The binder covers a surface of an NB-ARC domain-containing protein from Sapindales, made up of a short helical stretch, a proline-containing loop, an exposed strand edge and the neighboring strands. The sequence shown may be just one domain of the protein. All structures and binding effects here are model predictions, and experiments could show something different.

Target: MPAFSKIVLVESHFPPTLTHLSLSNTELMEDPMPALEKLPLLQVLKLKQNSYSGRKLTCGSHGFPNLKVLHLKSMLCLEEWTMGIGAMPKLECLIINPCPYLKKMHEQLWCVKSLNKFDCWWPQPELRQKLREFEDKEQCSIQLYPYGI

Starting binder, a 92-residue minibinder: MKELLKKNGVDLDTKSKIIVRRVNDYILFRHFRNGKEIAAYLIDLDSGAEGVIDDPTPDNLVYYTKDGEEIEVDASIFDDDDFDDDDFDFDN

In silico complex, binder last:
């Protein structure tokens, strides 16, 4: 499986006109975000079941300049997501469904003023508390599932 | 992948959508434009062979490697359990 991890690490595999990208069952061992964050027109990114097996996702400063929608679906090993300053400045919609071990999200996410939909399924209790505190301070609607938690 | 797609007449200069998925021993880069699959670039993980299927349909499941070899693929690699409705909601 090492040949595919080399392919995904190379930004030049994708056309610069790419607007929508979905990864499923690719079993990447290296964080794909450094290669993807440079795509100038990317608006929608979906990381689905078995797309990436690592514990940490990153986003460099000013990465994903046009990203509007991010879905993290069934990321079963993910524990931490970090963001650099000015990353994802146009992000409108974030869906996490589920990332059962995710418990750390970088505070730079709270600085994304364009975010107006945030759905999170089955959050760890520590993460759930932080999301409720953020919802109280900001005007971002956060939908936590299952309903009533 | 870009060079093979260009050799097979696939236009990469317009906005596009790509779904990347592993199916058995293949990695597929399925290219969509205006809701239609226009090409599939694939890598055979066992042999390292790479190729393109232009306008993939049940009747044209043959790809051509960069050396010009013709290889027939099983139609099941396009069975699409992870192609869902929301992959296209944003560009209709």
């Amino acid at each position: 499986m090492p040949a595919f991890s080399k392919i995904v690490l190379v930004e030049s595999h994708f056309p610069p006109t790419l607007t929508h990208l979905s990864l499923s069952n690719t079993e990447l061992m290296e964080d794909p975000m450094p290669a993807l964050e440079k795509l100038p027109l990317l608006q929608v990114l979906k990381l689905k079941q078995n797309s990436y097996s690592g514990r940490k996702l990153t986003c460099g400063s000013h990465g994903f300049p046009n990203l509007k929608v991010l879905h993290l679906k069934s990321m079963l090993c993910l524990e931490e997501w970090t963001m650099g300053i000015g990353a994802m400045p146009k992000l409108e919609c974030l869906i996490i469904n589920p990332c059962p071990y995710l418990k750390k999200m970088h505070e730079q996410l709270w600085c994304v003023k364009s975010l107006n939909k945030f759905d999170c399924w089955w959050p760890q209790p520590e993460l759930r508390q932080k999301l409720r505190e953020f919802e109280d301070k900001e005007q971002c609607s956060i939908q936590l599932y299952p309903y009533g938690i | 992948m870009k060079e093979l797609l260009k050799k097979n007449g696939v236009d990469l200069d317009t906005k596009s959508k790509i779904i990347v998925r592993r199916v058995n021993d293949y990695i597929l880069f399925r290219h969509f434009r205006n809701g239609k699959e226009i090409a599939a670039y694939l890598i055979d993980l066992d042999s390292g062979a790479e190729g393109v299927i232009d306008d993939p349909t049940p009747d044209n499941l043959v790809y051509y490697t960069k050396d010009g070899e013709e290889i027939e693929v099983d139609a099941s690699i396009f069975d699409d359990d992870d192609f869902d409705d929301d992959d296209f909601d944003f560009d209709n």

The binder's first strand pairs with the target's strand around His20 to Ser24, while its acidic tail reaches target lysines. Each candidate carries one or more binder substitutions and is compared with the template, the best design so far.

The first candidate, p.Lys2Arg, is favored by the calculation and becomes the template. In the binder's first helix, lysine only grazes target Ser12 and Phe14. Arginine hydrogen-bonds to the backbone of target Ser12 and lies against that residue, Phe14 and Pro15, probably helped by its broad guanidinium group.

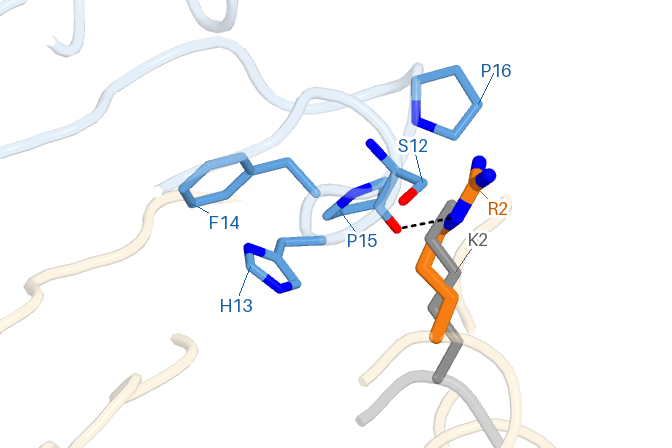
Close-up of p.Lys2Arg near target Ser12, Phe14 and Pro15, with the old side chain gray, the new one orange and target residues blue. The close-ups each come from a single predicted structure, whose polar contacts are dashed; the discussion ignores those that don't recur across predictions.

Next, p.Val20Asn is predicted to be severely damaging. Binder Val20 sits in the pairing strand, forming backbone hydrogen bonds with target Ser22 and Ser24 and touching Leu23 and Thr26. With asparagine, no reliable bound arrangement emerges. A polar amide with little preference for strands plausibly suits this greasy spot poorly.

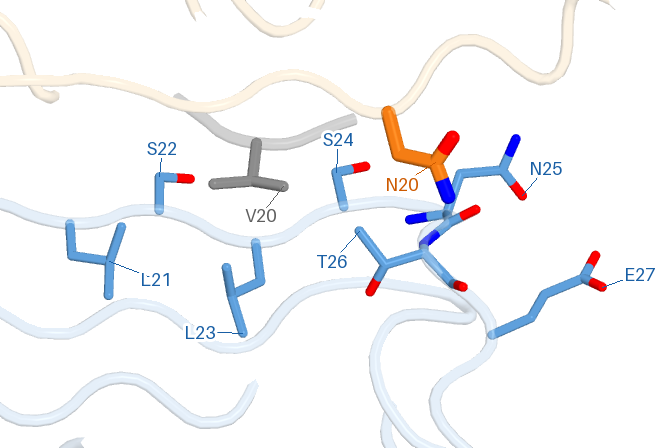
The p.Val20Asn variant laid onto the earlier pose, beside target Ser22, Leu23, Ser24 and Thr26.

The substitution p.Lys15Met is expected to help and is carried forward. This loop residue, just before the pairing strand, trades contact with target Thr19 for a backbone hydrogen bond to Thr17. Binder Asp13 also bonds to that threonine, and binder Ser16 pairs with target His20, although Arg2 loses its hydrogen bond. Since the new bonds involve backbone, methionine may act by reseating the loop.

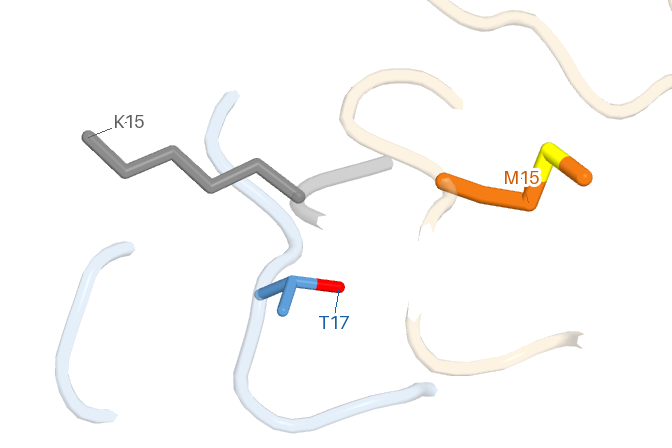
Position 15 in p.Lys15Met beside target Thr17, with the old binder laid onto the new pose.

The combination p.Asp13Lys + p.Asp82Tyr + p.Asp84Lys is inferior by the score. Binder position 13 loses its backbone bond to target Thr17, position 84 loses a marginal contact with target Lys73, and position 82 makes no lasting contact either way. A salt bridge from binder Asp87 to target Lys46 also disappears. Making the tail less acidic near lysines could be costly, but the loop change is equally suspect.

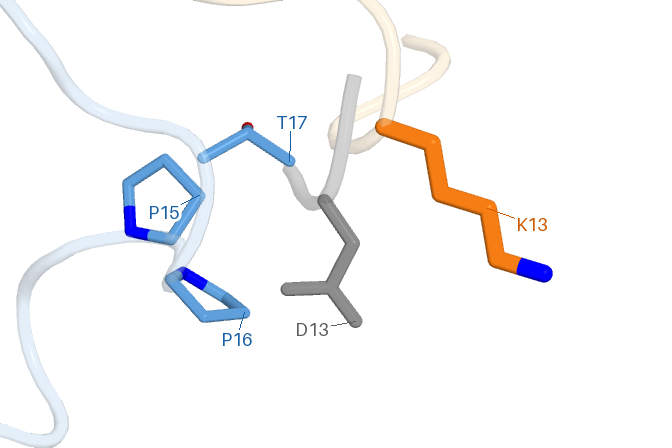
The p.Asp13Lys site with target Pro15, Pro16 and Thr17.

With p.Met1Tyr + p.Leu12Phe + p.Arg22Ser, predicted binding suffers greatly, and the binder finds no dependable placement. In the template, Met1 rests on target His13 and Leu12 on target Pro15. Binder Arg22 ends the strand pairing, bonding to target Ser24 and Asn25 and forming a salt bridge with Glu27. Serine cannot supply that charge, though the two new aromatic rings may share the blame.

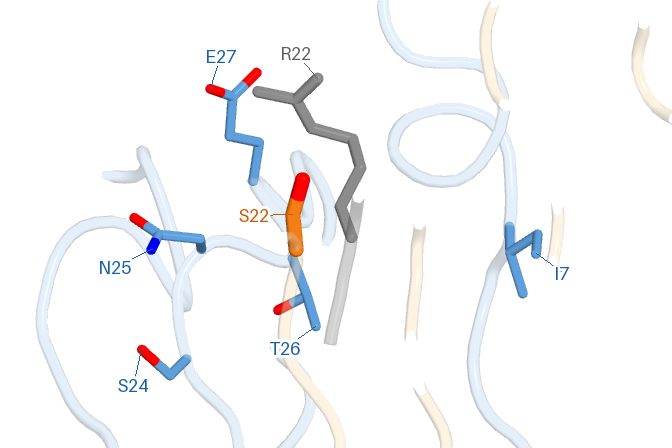
The p.Arg22Ser site with target Ser24, Asn25 and Glu27.

The calculation favors p.Asn8Phe + p.Val20Ile + p.Ala49Asn, and all three enter the template. Binder Ile20 keeps valine's backbone bonds and its contact with target Leu23, gives up Thr26, and reaches Leu9, Phe14 and Leu21. Binder positions 8 and 49 stay clear of the target. Fuller hydrophobic packing is an appealing explanation, but isoleucine is not tested alone.

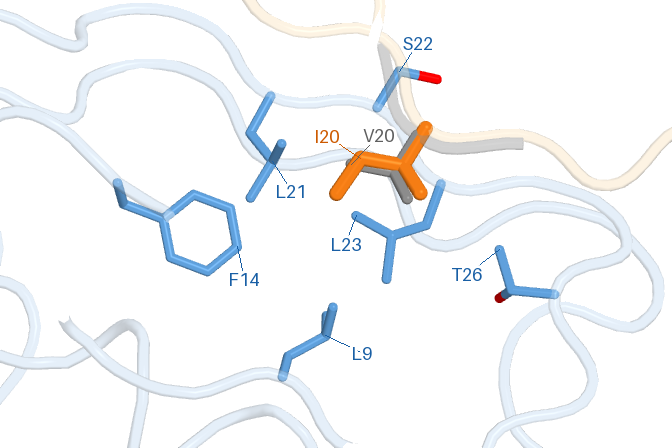
The p.Val20Ile site among target Leu9, Phe14, Leu21 and Leu23.

The candidate p.Lys17Arg + p.Phe29Trp + p.Asp46Val is predicted to be harmless but brings no gain, so the template stands. Either basic residue at binder position 17 lies against target His20. On the binder's second strand, tryptophan keeps phenylalanine's contacts with target Leu9 and His13 and exchanges Ile7 for Phe14. Binder loop position 46 does not engage the target.

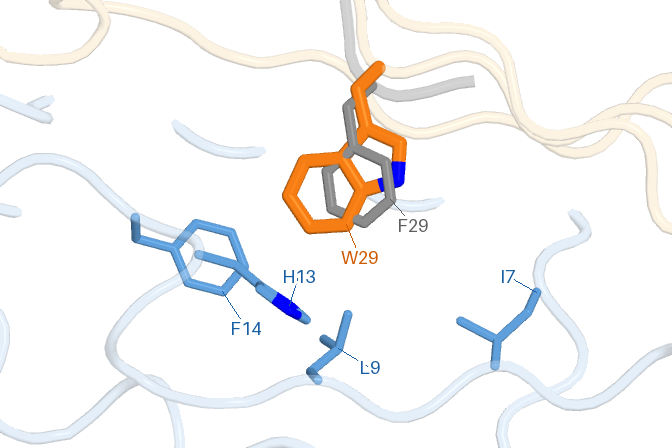
The p.Phe29Trp site with target Ile7, Leu9, His13 and Phe14.

For p.Lys17Arg + p.Phe29Trp + p.Thr57Ser, the score is essentially level with the template. Binder Arg17 and Trp29 make the same contacts as in the preceding candidate, and loop position 57 makes no lasting ones. Binder Asp87 gains a hydrogen bond to target Ser22 without evident benefit.

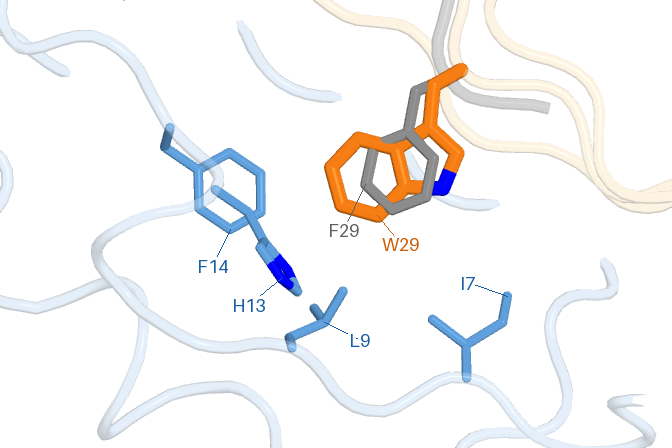
Target Ile7, Leu9, His13 and Phe14 around p.Phe29Trp.

Alone, p.Phe29Trp is predicted to be tolerated, with no advantage. The larger ring again reaches target Phe14 instead of Ile7, while binder Ile20 loses target Leu9 and gains Thr26. The extra bulk seems to redistribute packing without improving it.

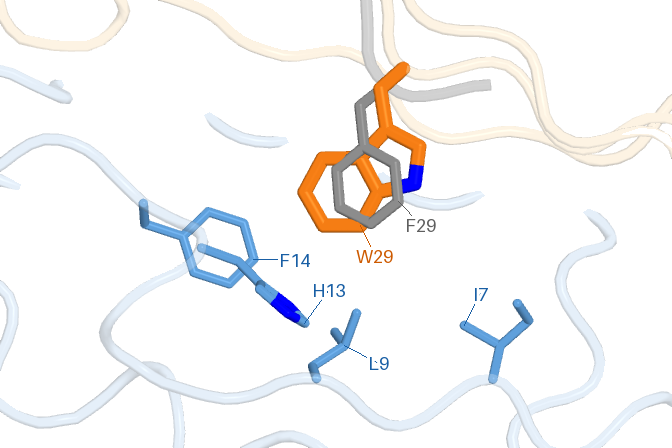
The single substitution p.Phe29Trp beside target Ile7, Leu9, His13 and Phe14.

The set p.Met15Val + p.Gly48Val + p.Phe88Leu is expected to hurt. Binder Val15 keeps the backbone bond to target Thr17, strand position 48 stays out of contact, and tail position 88 loses only a glancing touch on target Lys46. These local changes explain little. Elsewhere, binder Ile20 loses target Leu9 and Leu21, and Arg2 loses the bond it had regained, suggesting a shifted fit.

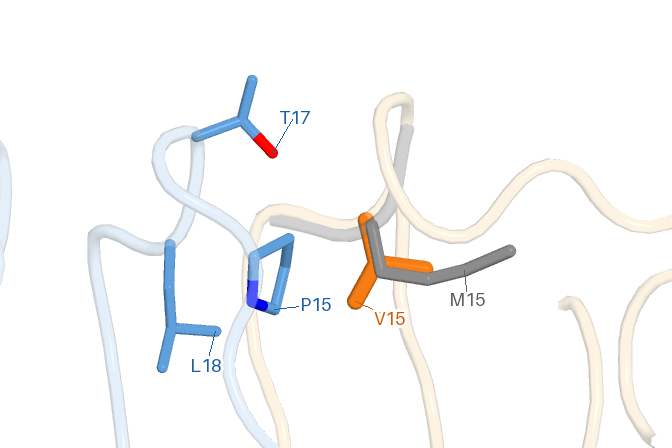
The p.Met15Val site with target Pro15, Thr17 and Leu18.

The calculation is about neutral toward p.Lys17Asn + p.Ile20Val + p.Phe29Trp. Binder Asn17 still touches target His20, so a positive charge looks unnecessary there. Binder Val20 retreats to target Leu23 and Thr26, while Trp29 covers Leu9, His13 and Phe14. Tryptophan may fill in for the smaller valine, or isoleucine may matter less than its contacts suggest.

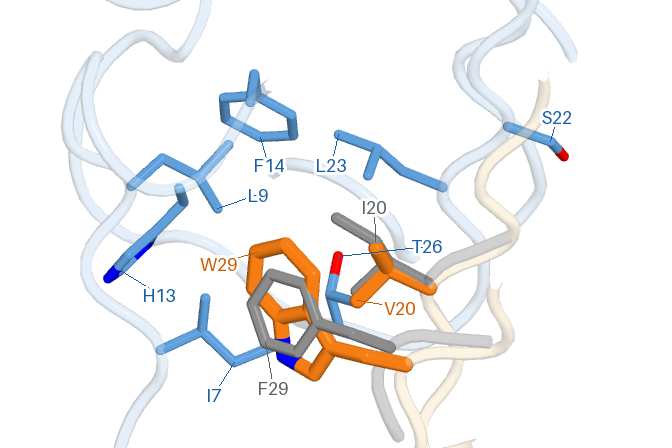
The p.Ile20Val and p.Phe29Trp sites with target Leu9, His13, Phe14, Leu23 and Thr26.

Introducing p.Phe88Trp is expected neither to help nor to hurt. Binder Phe88 merely brushes target Lys46, and tryptophan finds no lasting partner, so the larger ring apparently adds nothing.

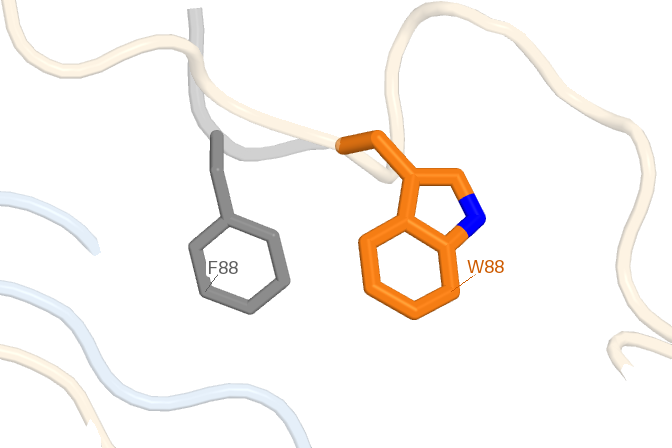
The p.Phe88Trp site, with the old binder laid onto the new pose and no target residue near enough to draw.

The candidate p.Met15Lys + p.Ile20Val + p.Arg22Asn is strongly disfavored by the calculation. Binder Lys15 returns to target Thr19, the Ser16 pairing with target His20 is lost, and Val20 covers less hydrophobic surface. Binder Asn22 keeps the backbone bond to target Ser24 and still touches Asn25, but loses the hydrogen bonds to Asn25 and the salt bridge with Glu27. Both candidates that remove Arg22 fare very poorly, which implicates it, although this one also undoes a helpful change at position 15.

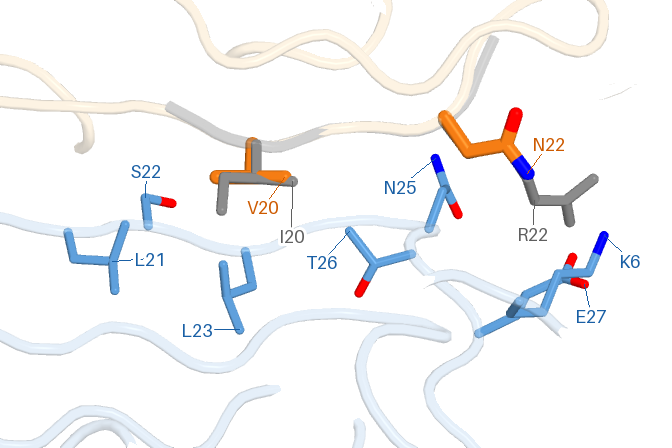
The p.Ile20Val and p.Arg22Asn sites with target Leu23, Asn25 and Glu27.

The substitution p.Phe88Asn is predicted to be harmless and leaves the template in place. Asparagine skims target Lys46 as phenylalanine does, and binder Asp89 gains a salt bridge to that lysine. With both a large ring and a small amide accepted, position 88 appears undemanding.

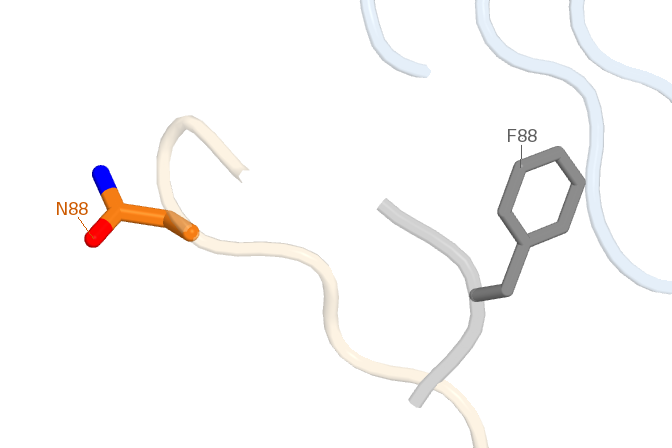
The p.Phe88Asn site, with the old binder laid onto the new pose and no target residue within drawing range.

The combination p.Lys17Arg + p.Asp46Val + p.Asp79Asn is superior by the score and becomes the template. Binder Arg17 stays against target His20, while positions 46 and 79 make no lasting contact. Elsewhere, binder Leu12 gains target His13, Ile19 gains target Ser22, and Ile20 gains target Val8, although Ile20 and Phe29 both leave target Leu9. The first two substitutions brought no gain alongside Trp29, so Asn79 or the combination may matter, but the contacts do not settle why.

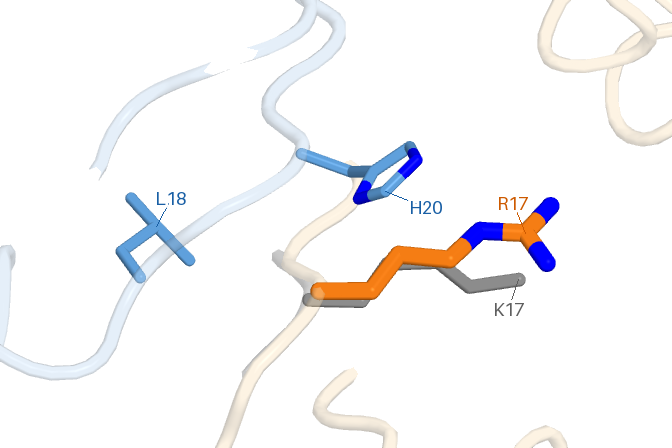
The p.Lys17Arg site beside target Leu18 and His20.

The set p.Phe29Trp + p.Asp54Leu + p.Glu69Gln is predicted to be harmful. Binder Trp29 adds target Leu9 and Phe14 to its His13 contact, and positions 54 and 69 stay off the interface. The contacts just gained by binder Leu12, Ile19 and Ile20 vanish. Tryptophan was tolerated earlier, so any cost it carries probably depends on its surroundings.

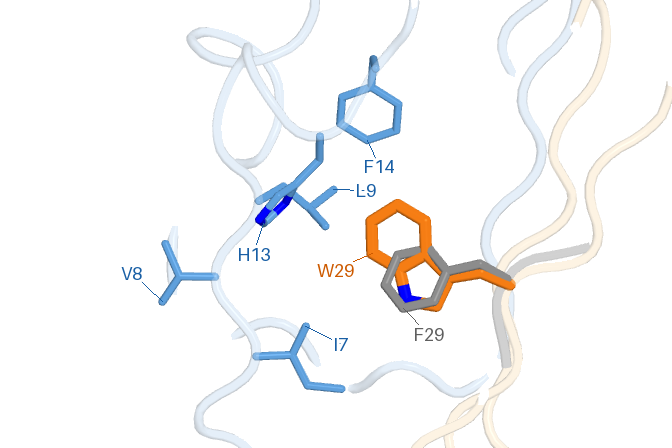
The p.Phe29Trp site with target Val8, Leu9, His13 and Phe14.

With p.Asp54Leu + p.Pro58Ala + p.Glu69Gln, the score barely moves and the template is retained. None of these binder positions holds a contact with the target. The same recent contacts disappear, but binder Ile20 and Phe29 recover target Leu9, and Phe29 recovers Ile7. This hints that tryptophan contributed to the preceding setback, though Ala58 also distinguishes the two candidates.

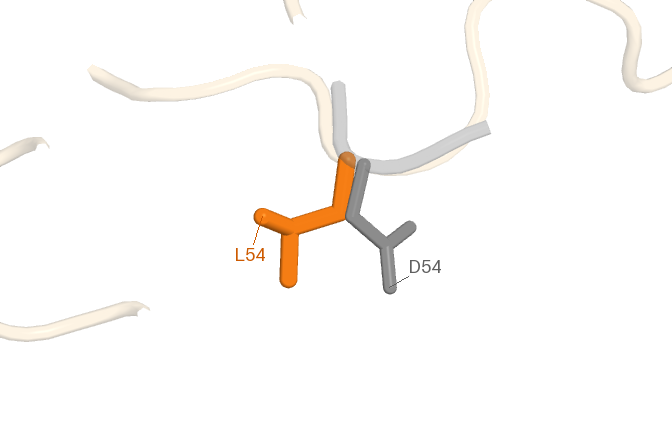
The p.Asp54Leu site, with no target residue close enough to be drawn.

The best design overall carries p.Lys2Arg + p.Asn8Phe + p.Lys15Met + p.Lys17Arg + p.Val20Ile + p.Asp46Val + p.Ala49Asn + p.Asp79Asn. It is far superior to the start by the score, and its interface is predicted with confidence.

Final binder: MRELLKKFGVDLDTMSRIIIRRVNDYILFRHFRNGKEIAAYLIDLVSGNEGVIDDPTPDNLVYYTKDGEEIEVDASIFNDDDFDDDDFDFDN

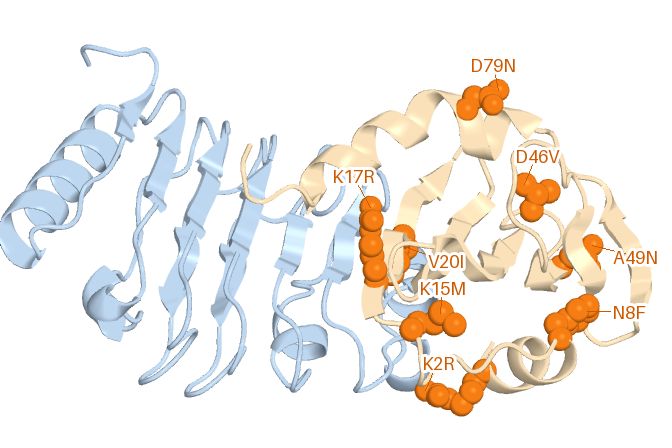
The final complex, with the target pale blue, the binder pale orange and side chains that differ from the start shown as orange spheres.

Against this target, the predictions favor a binder strand, from Ser16 to Arg22, whose backbone pairs with target Thr19 through Ser24. Its positions 18 and 20 carry branched hydrophobic side chains, with Ile18 against target Pro15, Leu18 and Leu21, and Ile20 against target Val8, Phe14, Leu21 and Leu23. Arginine at binder position 22 appears important for meeting target Asn25 and Glu27. Arginine is also preferred to lysine at position 2, near target Ser12, and methionine to lysine at position 15, near target Thr17. The final tail places Asp87 against target Lys48, and Phe88 and Phe90 against target His20 and Val44, although positions 17 and 88 accept varied side chains. The predictions argue against asparagine at binder position 20 and give no reason to enlarge Phe29. Less directly, they warn against short neutral replacements for Arg22 and against stripping acidic residues from the part of the tail nearest the target's lysines.